The target was elongation factor Ts, or a portion of it: MSVNVDSIKLLRNSTGFGIMECKKALEDADGDIEKAKELLEKLGSLKATKKLSRDTKEGVIESYIHNGSRVGAIVELNCETDFVARTSEFKELAHDIAMQVAAMNPQYINSDDVPDEKDDTEINEDDFLVNQACIKDPSKTVENMISDAVGKMGENIRITRFIRFAIGE

The starting design was a 69-residue minibinder: GPPPRPMTPADRREVFERIADLRLERGFTEEEVRRQIVAEYGDRFVAIDLVDVVLNGLAYLERELRRRQ

A model of the two together, with the target as the first chain:
């Protein structure tokens, strides 16, 4: 099945994948755009999973201070190279995560962040930052937002630590 | 659905009243209130406005609860 340029451009604009990936997906889907989107979503998830094992030694420290300066947060968001760390997209992601921490007051990043000596009281998974619904798009979790960014930026991305301050707490 | 919009003063009062109901009448913890408000309103209002109402609303209610003791 031949693939036309207009379909490739449409798919690239809607999915953010590179032209060669979009062309390949359309060829594999015999020109069906909706099937090609499904193939690219699967590819994006697979690429994100493969990248999750790679070390992250670069990144940014980013903050969010809410109006009135009574609540704020600082996060360390890591990636693999300084090139990605310097992009506005990566800095914006880190800022959005800092805003999420300030707003939602998560206790831990994920289950690995829980100290071994924590008592036998059941830990609520909703206290994990990565499981929270994003305040900017509640249809996605923070984990989904990170996974999408990994797929788009081509590098592993990791939330390494955060701290939150609120006056009177 | 439609994109989120800025909150009007009426929207802020509506969400604050919901926060107060959850916190004072239904006994939700602050963490439970935050999650519930994001679930109910997060796709309707721009994030910065909703965060403002939630943080200020919960802080106000905490001060009121301490004063009652």
């Amino acid at each position: 099945m031949s693939v036309n340029v207009d379909s490739i451009k449409l798919l690239r604009n809607s999915t953010g994948f590179g032209i060669m990936e979009c062309k390949k997906a359309l060829e594999d889907a015999d020109g069906d755009i909706e099937k090609a989107k499904e193939l690219l979503e699967k590819l994006g998830s697979l690429k994100a999973t493969k990248k999750l094992s790679r070390d992250t030694k670069e990144g940014v420290i980013e903050s969010y201070i809410h109006n009135g300066s009574r609540v704020g947060a600082i996060v360390e968001l890591n990636c693999e190279t300084d090139f990605v760390a310097r992009t506005s997209e990566f800095k914006e992601l880190a800022h959005d995560i800092a805003m999420q921490v300030a707003a939602m007051n998560p206790q831990y990043i994920n289950s690995d962040d829980v100290p071994d000596e924590k008592d036998d009281t059941e830990i609520n998974e909703d206290d994990f930052l990565v499981n929270q619904a994003c305040i900017k798009d509640p249809s996605k979790t923070v984990e989904n937002m990170i996974s999408d960014a990994v797929g788009k930026m081509g590098e592993n991305i990791r939330i390494t630590r955060f701290i939150r301050f609120a006056i009177g707490e | 659905g439609p994109p989120p919009r800025p909150m009007t003063p009426a929207d802020r009062r509506e969400v604050f009243e919901r926060i107060a109901d959850l916190r004072l009448e239904r006994g939700f913890t602050e963490e439970e209130v935050r999650r519930q408000i994001v679930a109910e309103y997060g796709d309707r209002f721009v994030a910065i406005d909703l965060v403002d109402v939630v943080l200020n609303g919960l802080a106000y209610l905490e001060r009121e609860l301490r004063r009652r003791q």

The site centred on a nonpolar patch formed by the target's helical Met99, Ala103 and Met104 and loop residues Ile135 and Pro138. The target's Tyr64, His66 and Val71 extended it, and charged Asp126 and Arg164 bordered it. The binder engaged this surface through Arg34, Arg35 and Val38 on helix 2, and Ala47, Ile48, Val51, Asp52 and Leu55 on helix 3.

Every structure and binding outcome here was predicted, and none was measured. Each trial made one substitution in the best binder so far, called the reference.

With Asp43 to Ala in place, the binder was predicted to bind better. Both side chains only grazed the target's Pro138, so contacts did not explain the gain, although alanine's greater helix-forming tendency may have steadied helix 2. This variant became the reference.

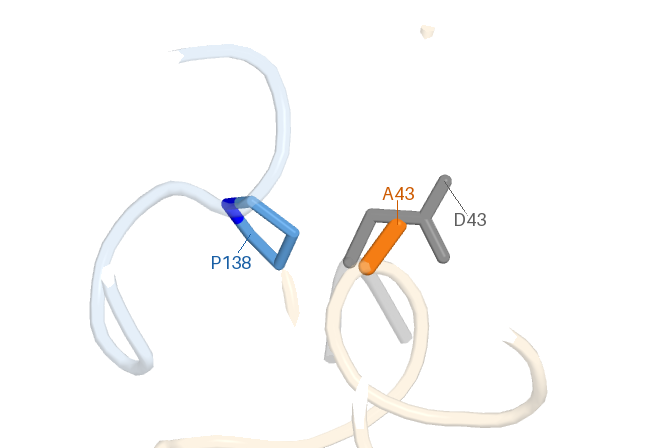
Binder Asp43 to Ala near target Pro138, with the old side chain gray, the new one orange and the target blue. The close-ups each come from a single predicted structure, whose polar contacts are dashed; some don't hold up in repeat predictions, and the text doesn't count them.

The outcome of Gly42 to Ala was a predicted gain in binding. Glycine, on helix 2, had only brushed the target's Ile135 and Pro138, whereas alanine rested against Pro138. Binder Val51 also reached target Ile135, while binder Val38 lost Pro138. The added methyl group probably filled a small gap and stiffened the helix, and the substitution was kept.

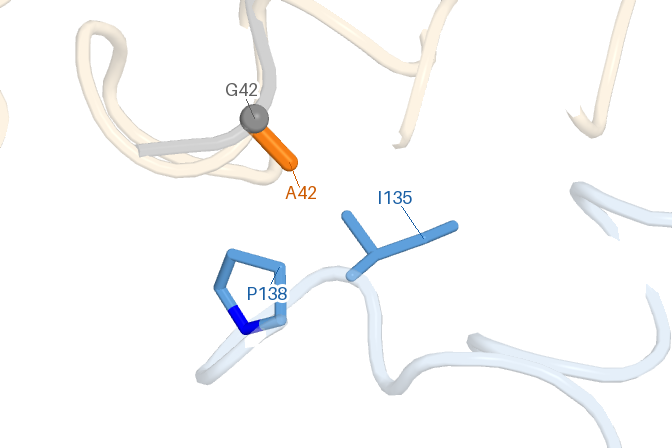
Binder Gly42 to Ala, with target Ile135 and Pro138.

Against the reference, the Ala42 to Met variant ranked far lower for predicted binding. Alanine had fitted against the target's Pro138, but methionine gave no reliable model of the complex. The gap was presumably too shallow for a long side chain.

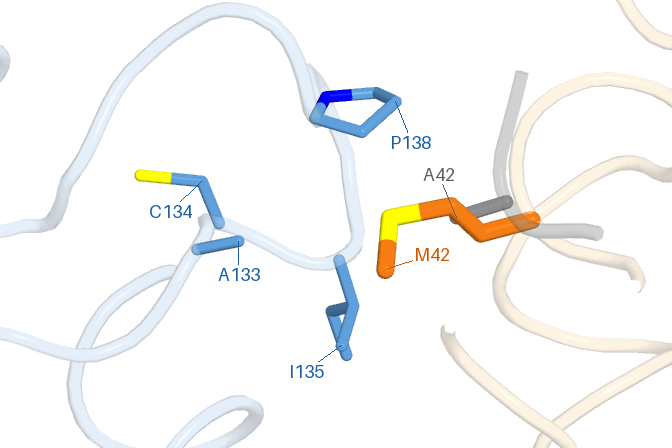
Binder Ala42 to Met, with target Ala133, Cys134, Ile135 and Pro138.

With Ala47 to Ile, the binder was expected to bind far worse. Alanine on helix 3 had lain against the target's Ile135 and Lys136, and the variant could not be placed with confidence. Isoleucine branches next to the backbone and may have obstructed that close approach.

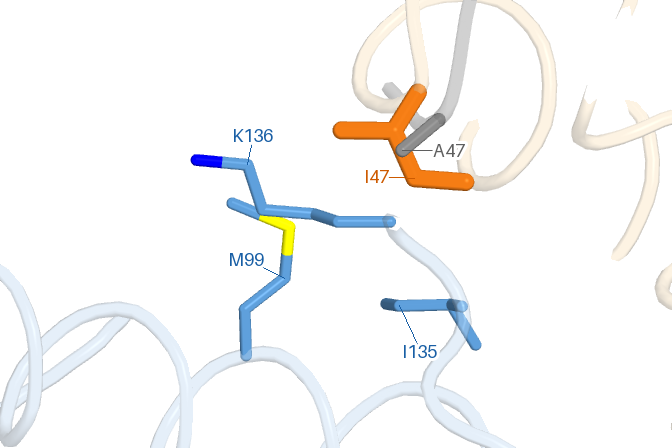
Binder Ala47 to Ile, with target Met99, Ile135 and Lys136.

Ala43 to Met brought a large loss of predicted binding. Yet methionine leaned on the target's Pro138, which alanine had scarcely reached, and binder Arg35 gained a salt bridge to target Asp126. Binder Arg63 also approached target Arg70, a possible repulsion, but the contacts did not clearly account for so large a loss.

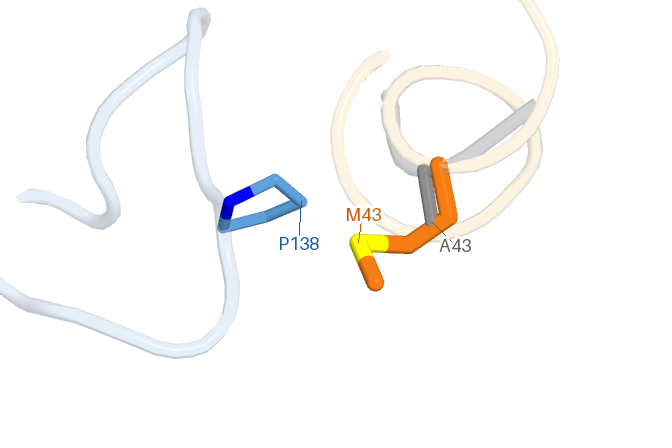
Binder Ala43 to Met beside target Pro138.

Compared with the reference, the Val38 to Ile variant ranked far lower for computed binding. Valine on helix 2 had sat against the target's Met104, and isoleucine left no dependable bound arrangement. The two differ by a single methylene group, which suggested a very tight fit.

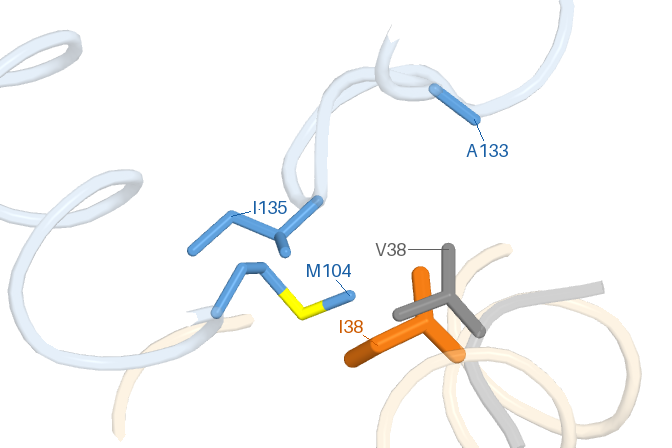
Binder Val38 to Ile, with target Met104, Ala133 and Ile135.

Carrying Val38 to Met, the binder was predicted to bind far worse. No trustworthy complex showed what replaced valine's contact with target Met104. Since flexible methionine and branched isoleucine both fared badly, excess size was the likeliest shared cause.

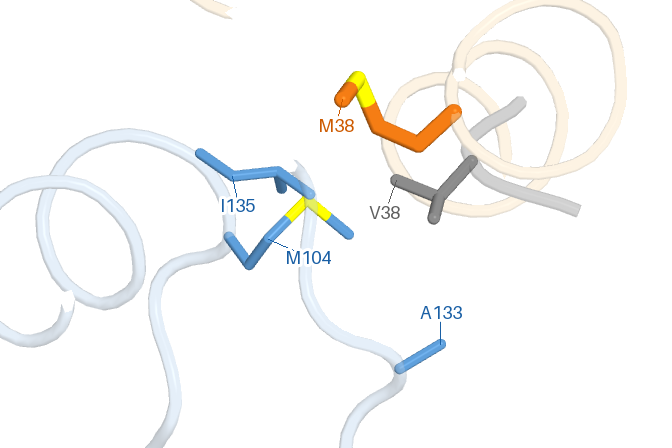
Binder Val38 to Met, with target Met104, Ala133 and Ile135.

The result of Asp49 to Glu was no real change in predicted binding. Neither side chain held a lasting contact with the target from this helix 3 position, and the negative charge was conserved. The reference kept aspartate.

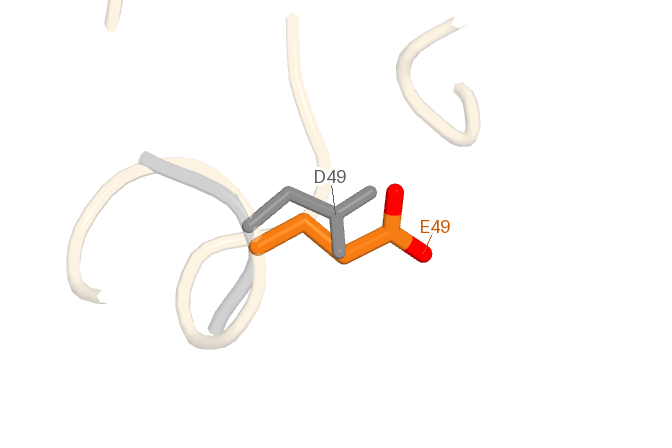
Binder Asp49 to Glu, with no target residue near enough to draw.

Set beside the reference, the Ile48 to Pro variant ranked far lower for modelled binding. Isoleucine had pressed against the target's Tyr64, whereas proline only skimmed target His66. A new contact between binder Ala47 and target Met99 did not compensate. Proline offers less nonpolar reach and lacks a backbone amide hydrogen, so it may also have disturbed helix 3.

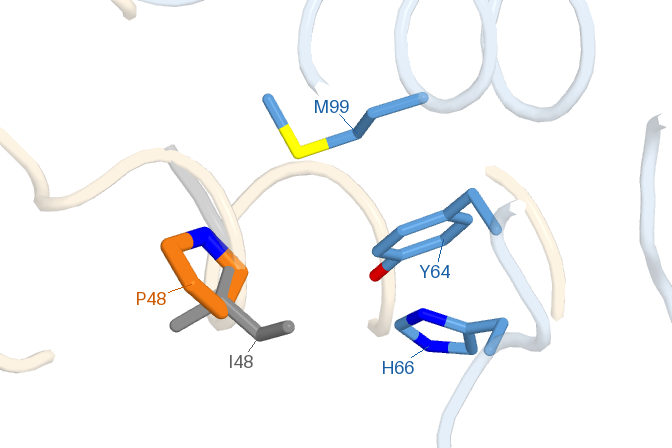
Binder Ile48 to Pro, with target Tyr64, His66 and Met99.

With Ala42 to Val in place, the binder was expected to bind far worse. Alanine's fit against target Pro138 gave way to an uncertain complex. Taken with glycine and methionine, this suggested that the position had room for a methyl group and little more.

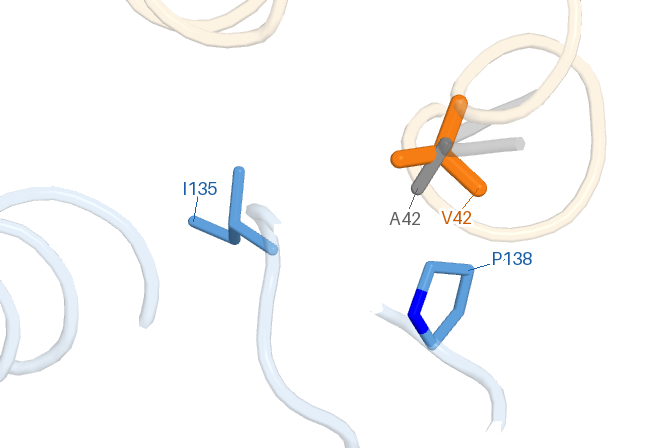
Binder Ala42 to Val, with target Ile135 and Pro138.

The outcome of Arg34 to Gln was a large predicted loss of binding. From helix 2, arginine had hydrogen-bonded to the backbone of target Ala103 and lain along target Met104, despite the like charge of target Arg164 nearby. Glutamine yielded no credible complex. It can donate hydrogen bonds too, but was perhaps too short to make this one.

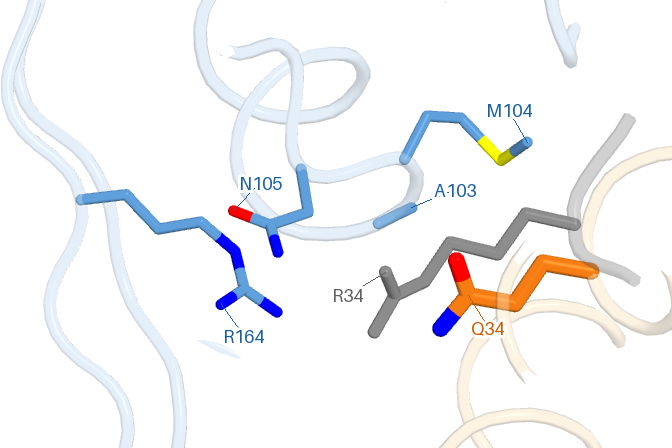
Binder Arg34 to Gln, with target Ala103, Met104, Asn105 and Arg164.

Against the reference, the Val54 to Leu variant ranked higher for predicted binding. Valine had made no persistent target contact, while the longer leucine just reached the target's Ala103. So light a touch may not have been the whole reason, as leucine also favors helices more and could have steadied helix 3. The substitution was carried forward.

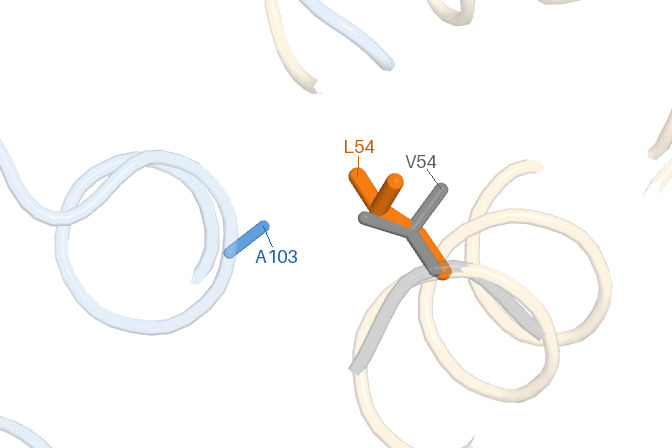
Binder Val54 to Leu beside target Ala103.

With Leu55 to Val, the binder was predicted to bind about as well as before. Leucine on helix 3 had nestled against the target's His66, Val71 and Ala103, and valine touched these and Ala102 only lightly. Binder Leu50 gained contact with target Ile135, possibly offsetting the looser fit. Leucine stayed in the reference.

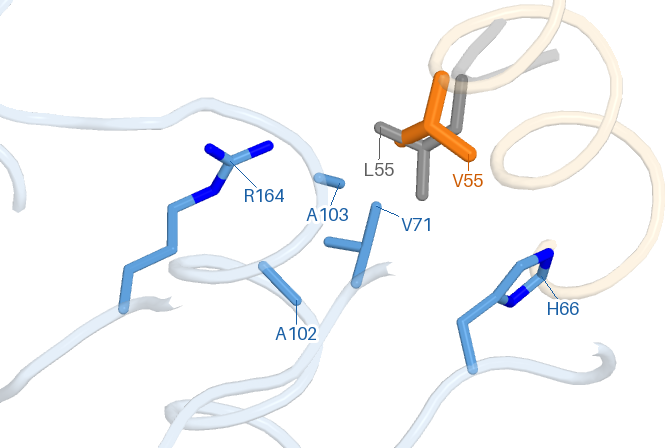
Binder Leu55 to Val, with target His66, Val71, Ala102 and Ala103.

Ala47 to Glu produced a loss of computed binding. Glutamate retained alanine's contact with target Lys136 but exchanged target Ile135 for Met99. Binder Val51 lost Met99, while binder Ile48 gained target Tyr64. No salt bridge to the lysine appeared, and as with isoleucine, a larger side chain seemed to suit this spot poorly.

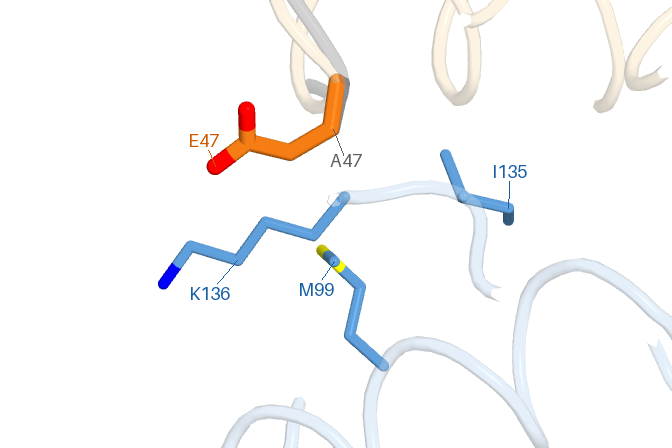
Binder Ala47 to Glu, with target Met99, Ile135 and Lys136.

Relative to the reference, the Val51 to Tyr variant ranked far lower for predicted binding. Valine on helix 3 had been tucked among the target's His66, Met99, Ala103 and Ile135. Tyrosine gave no convincing bound structure, probably because its ring could not fit so enclosed a space.

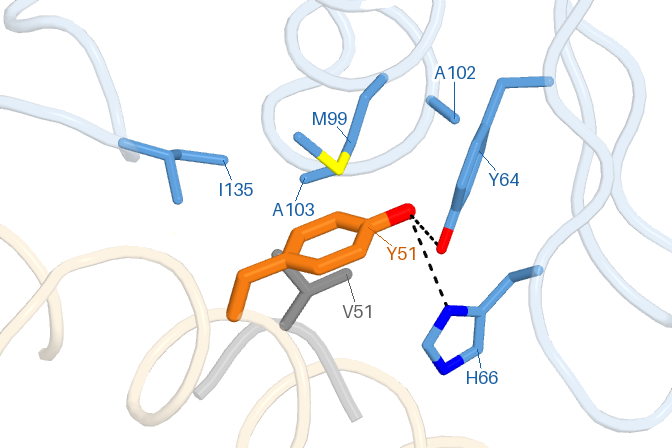
Binder Val51 to Tyr, with target His66, Met99, Ala103 and Ile135.

With Glu31 to Ala in place, the binder was expected to bind better. Glutamate on helix 2 had grazed the target's Asp127, while alanine grazed Asp126, and binder Arg35 likewise moved its salt bridge from Asp127 to Asp126. Removing a negative charge beside these acidic residues plausibly relieved repulsion. This variant became the reference.

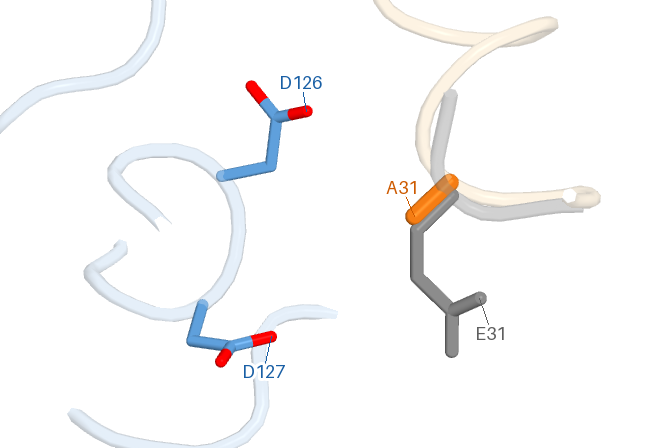
Binder Glu31 to Ala, with target Asp126 and Asp127.

The result of Leu55 to Ala was a loss of predicted binding. Of leucine's contacts with the target's His66, Val71 and Ala103, only a faint one with Val71 remained, and binder Val51 lost target Ile135. Valine had been tolerated here, but alanine apparently supplied too little nonpolar surface.

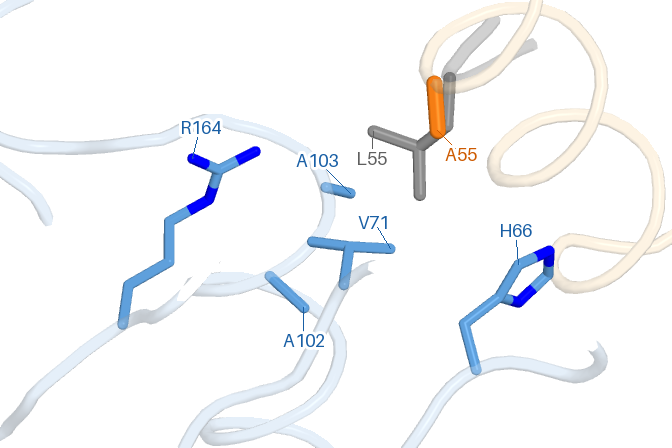
Binder Leu55 to Ala, with target His66, Val71, Ala102 and Ala103.

Compared with the reference, the Arg34 to Val variant ranked far lower for modelled binding. Its placement on the target was unresolved. A short, nonpolar side chain cannot reproduce arginine's hydrogen bond to target Ala103, and would probably cover less of target Met104.

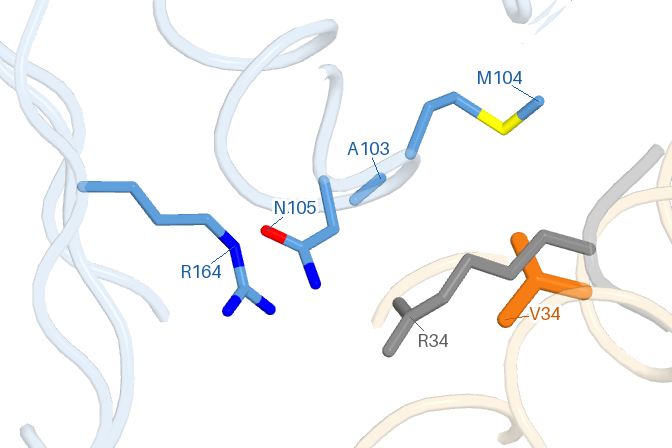
Binder Arg34 to Val, with target Ala103, Met104, Asn105 and Arg164.

Carrying Arg34 to Trp, the binder was predicted to bind far worse, again without a reliable complex. Tryptophan has bulk and a hydrogen-bond donor, but in a rigid ring system. Together with glutamine and valine, it suggested that lying along target Met104 while reaching target Ala103 took arginine's length and flexibility.

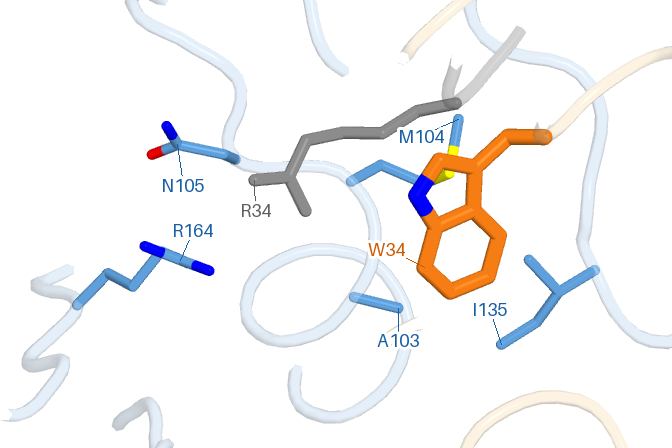
Binder Arg34 to Trp, with target Ala103, Met104, Ile135 and Arg164.

The best design combined Glu31 to Ala, Gly42 to Ala, Asp43 to Ala and Val54 to Leu, and ranked far above the start for predicted binding.

Its sequence was: GPPPRPMTPADRREVFERIADLRLERGFTEAEVRRQIVAEYAARFVAIDLVDVLLNGLAYLERELRRRQ

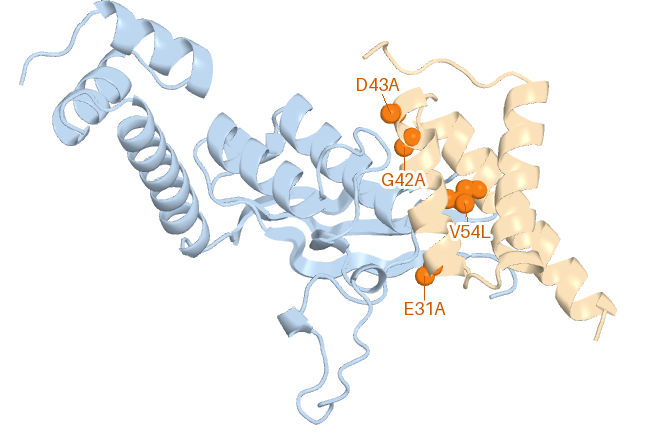
The final complex, with the target pale blue, the binder pale orange and side chains that differ from the start as orange spheres.

The predictions favored a binder whose side chains were closely sized to the target's nonpolar patch. On binder helix 2, that meant long, hydrogen-bonding Arg34 reaching the backbone of target Ala103, compact Val38 against target Met104 and Ile135, and small Ala42 against target Pro138. On helix 3, it meant small Ala47 against target Ile135 and Lys136, nonpolar Ile48 on target Met99, compact Val51 among target His66, Ala103 and Ile135, and leucine or valine at position 55 by target Val71. Binder Arg35 paired with target Asp126 and binder Asp52 hydrogen-bonded to target His66, though neither was varied.

At the edges, the predictions preferred helix-friendly, uncharged binder residues: alanine at 31 and 43, and leucine at 54. They disfavored extra bulk at 38, 42, 47 and 51, methionine at 43, proline at 48, alanine at 55, an acidic side chain facing the target's Asp126 and Asp127, and every replacement tried for binder Arg34.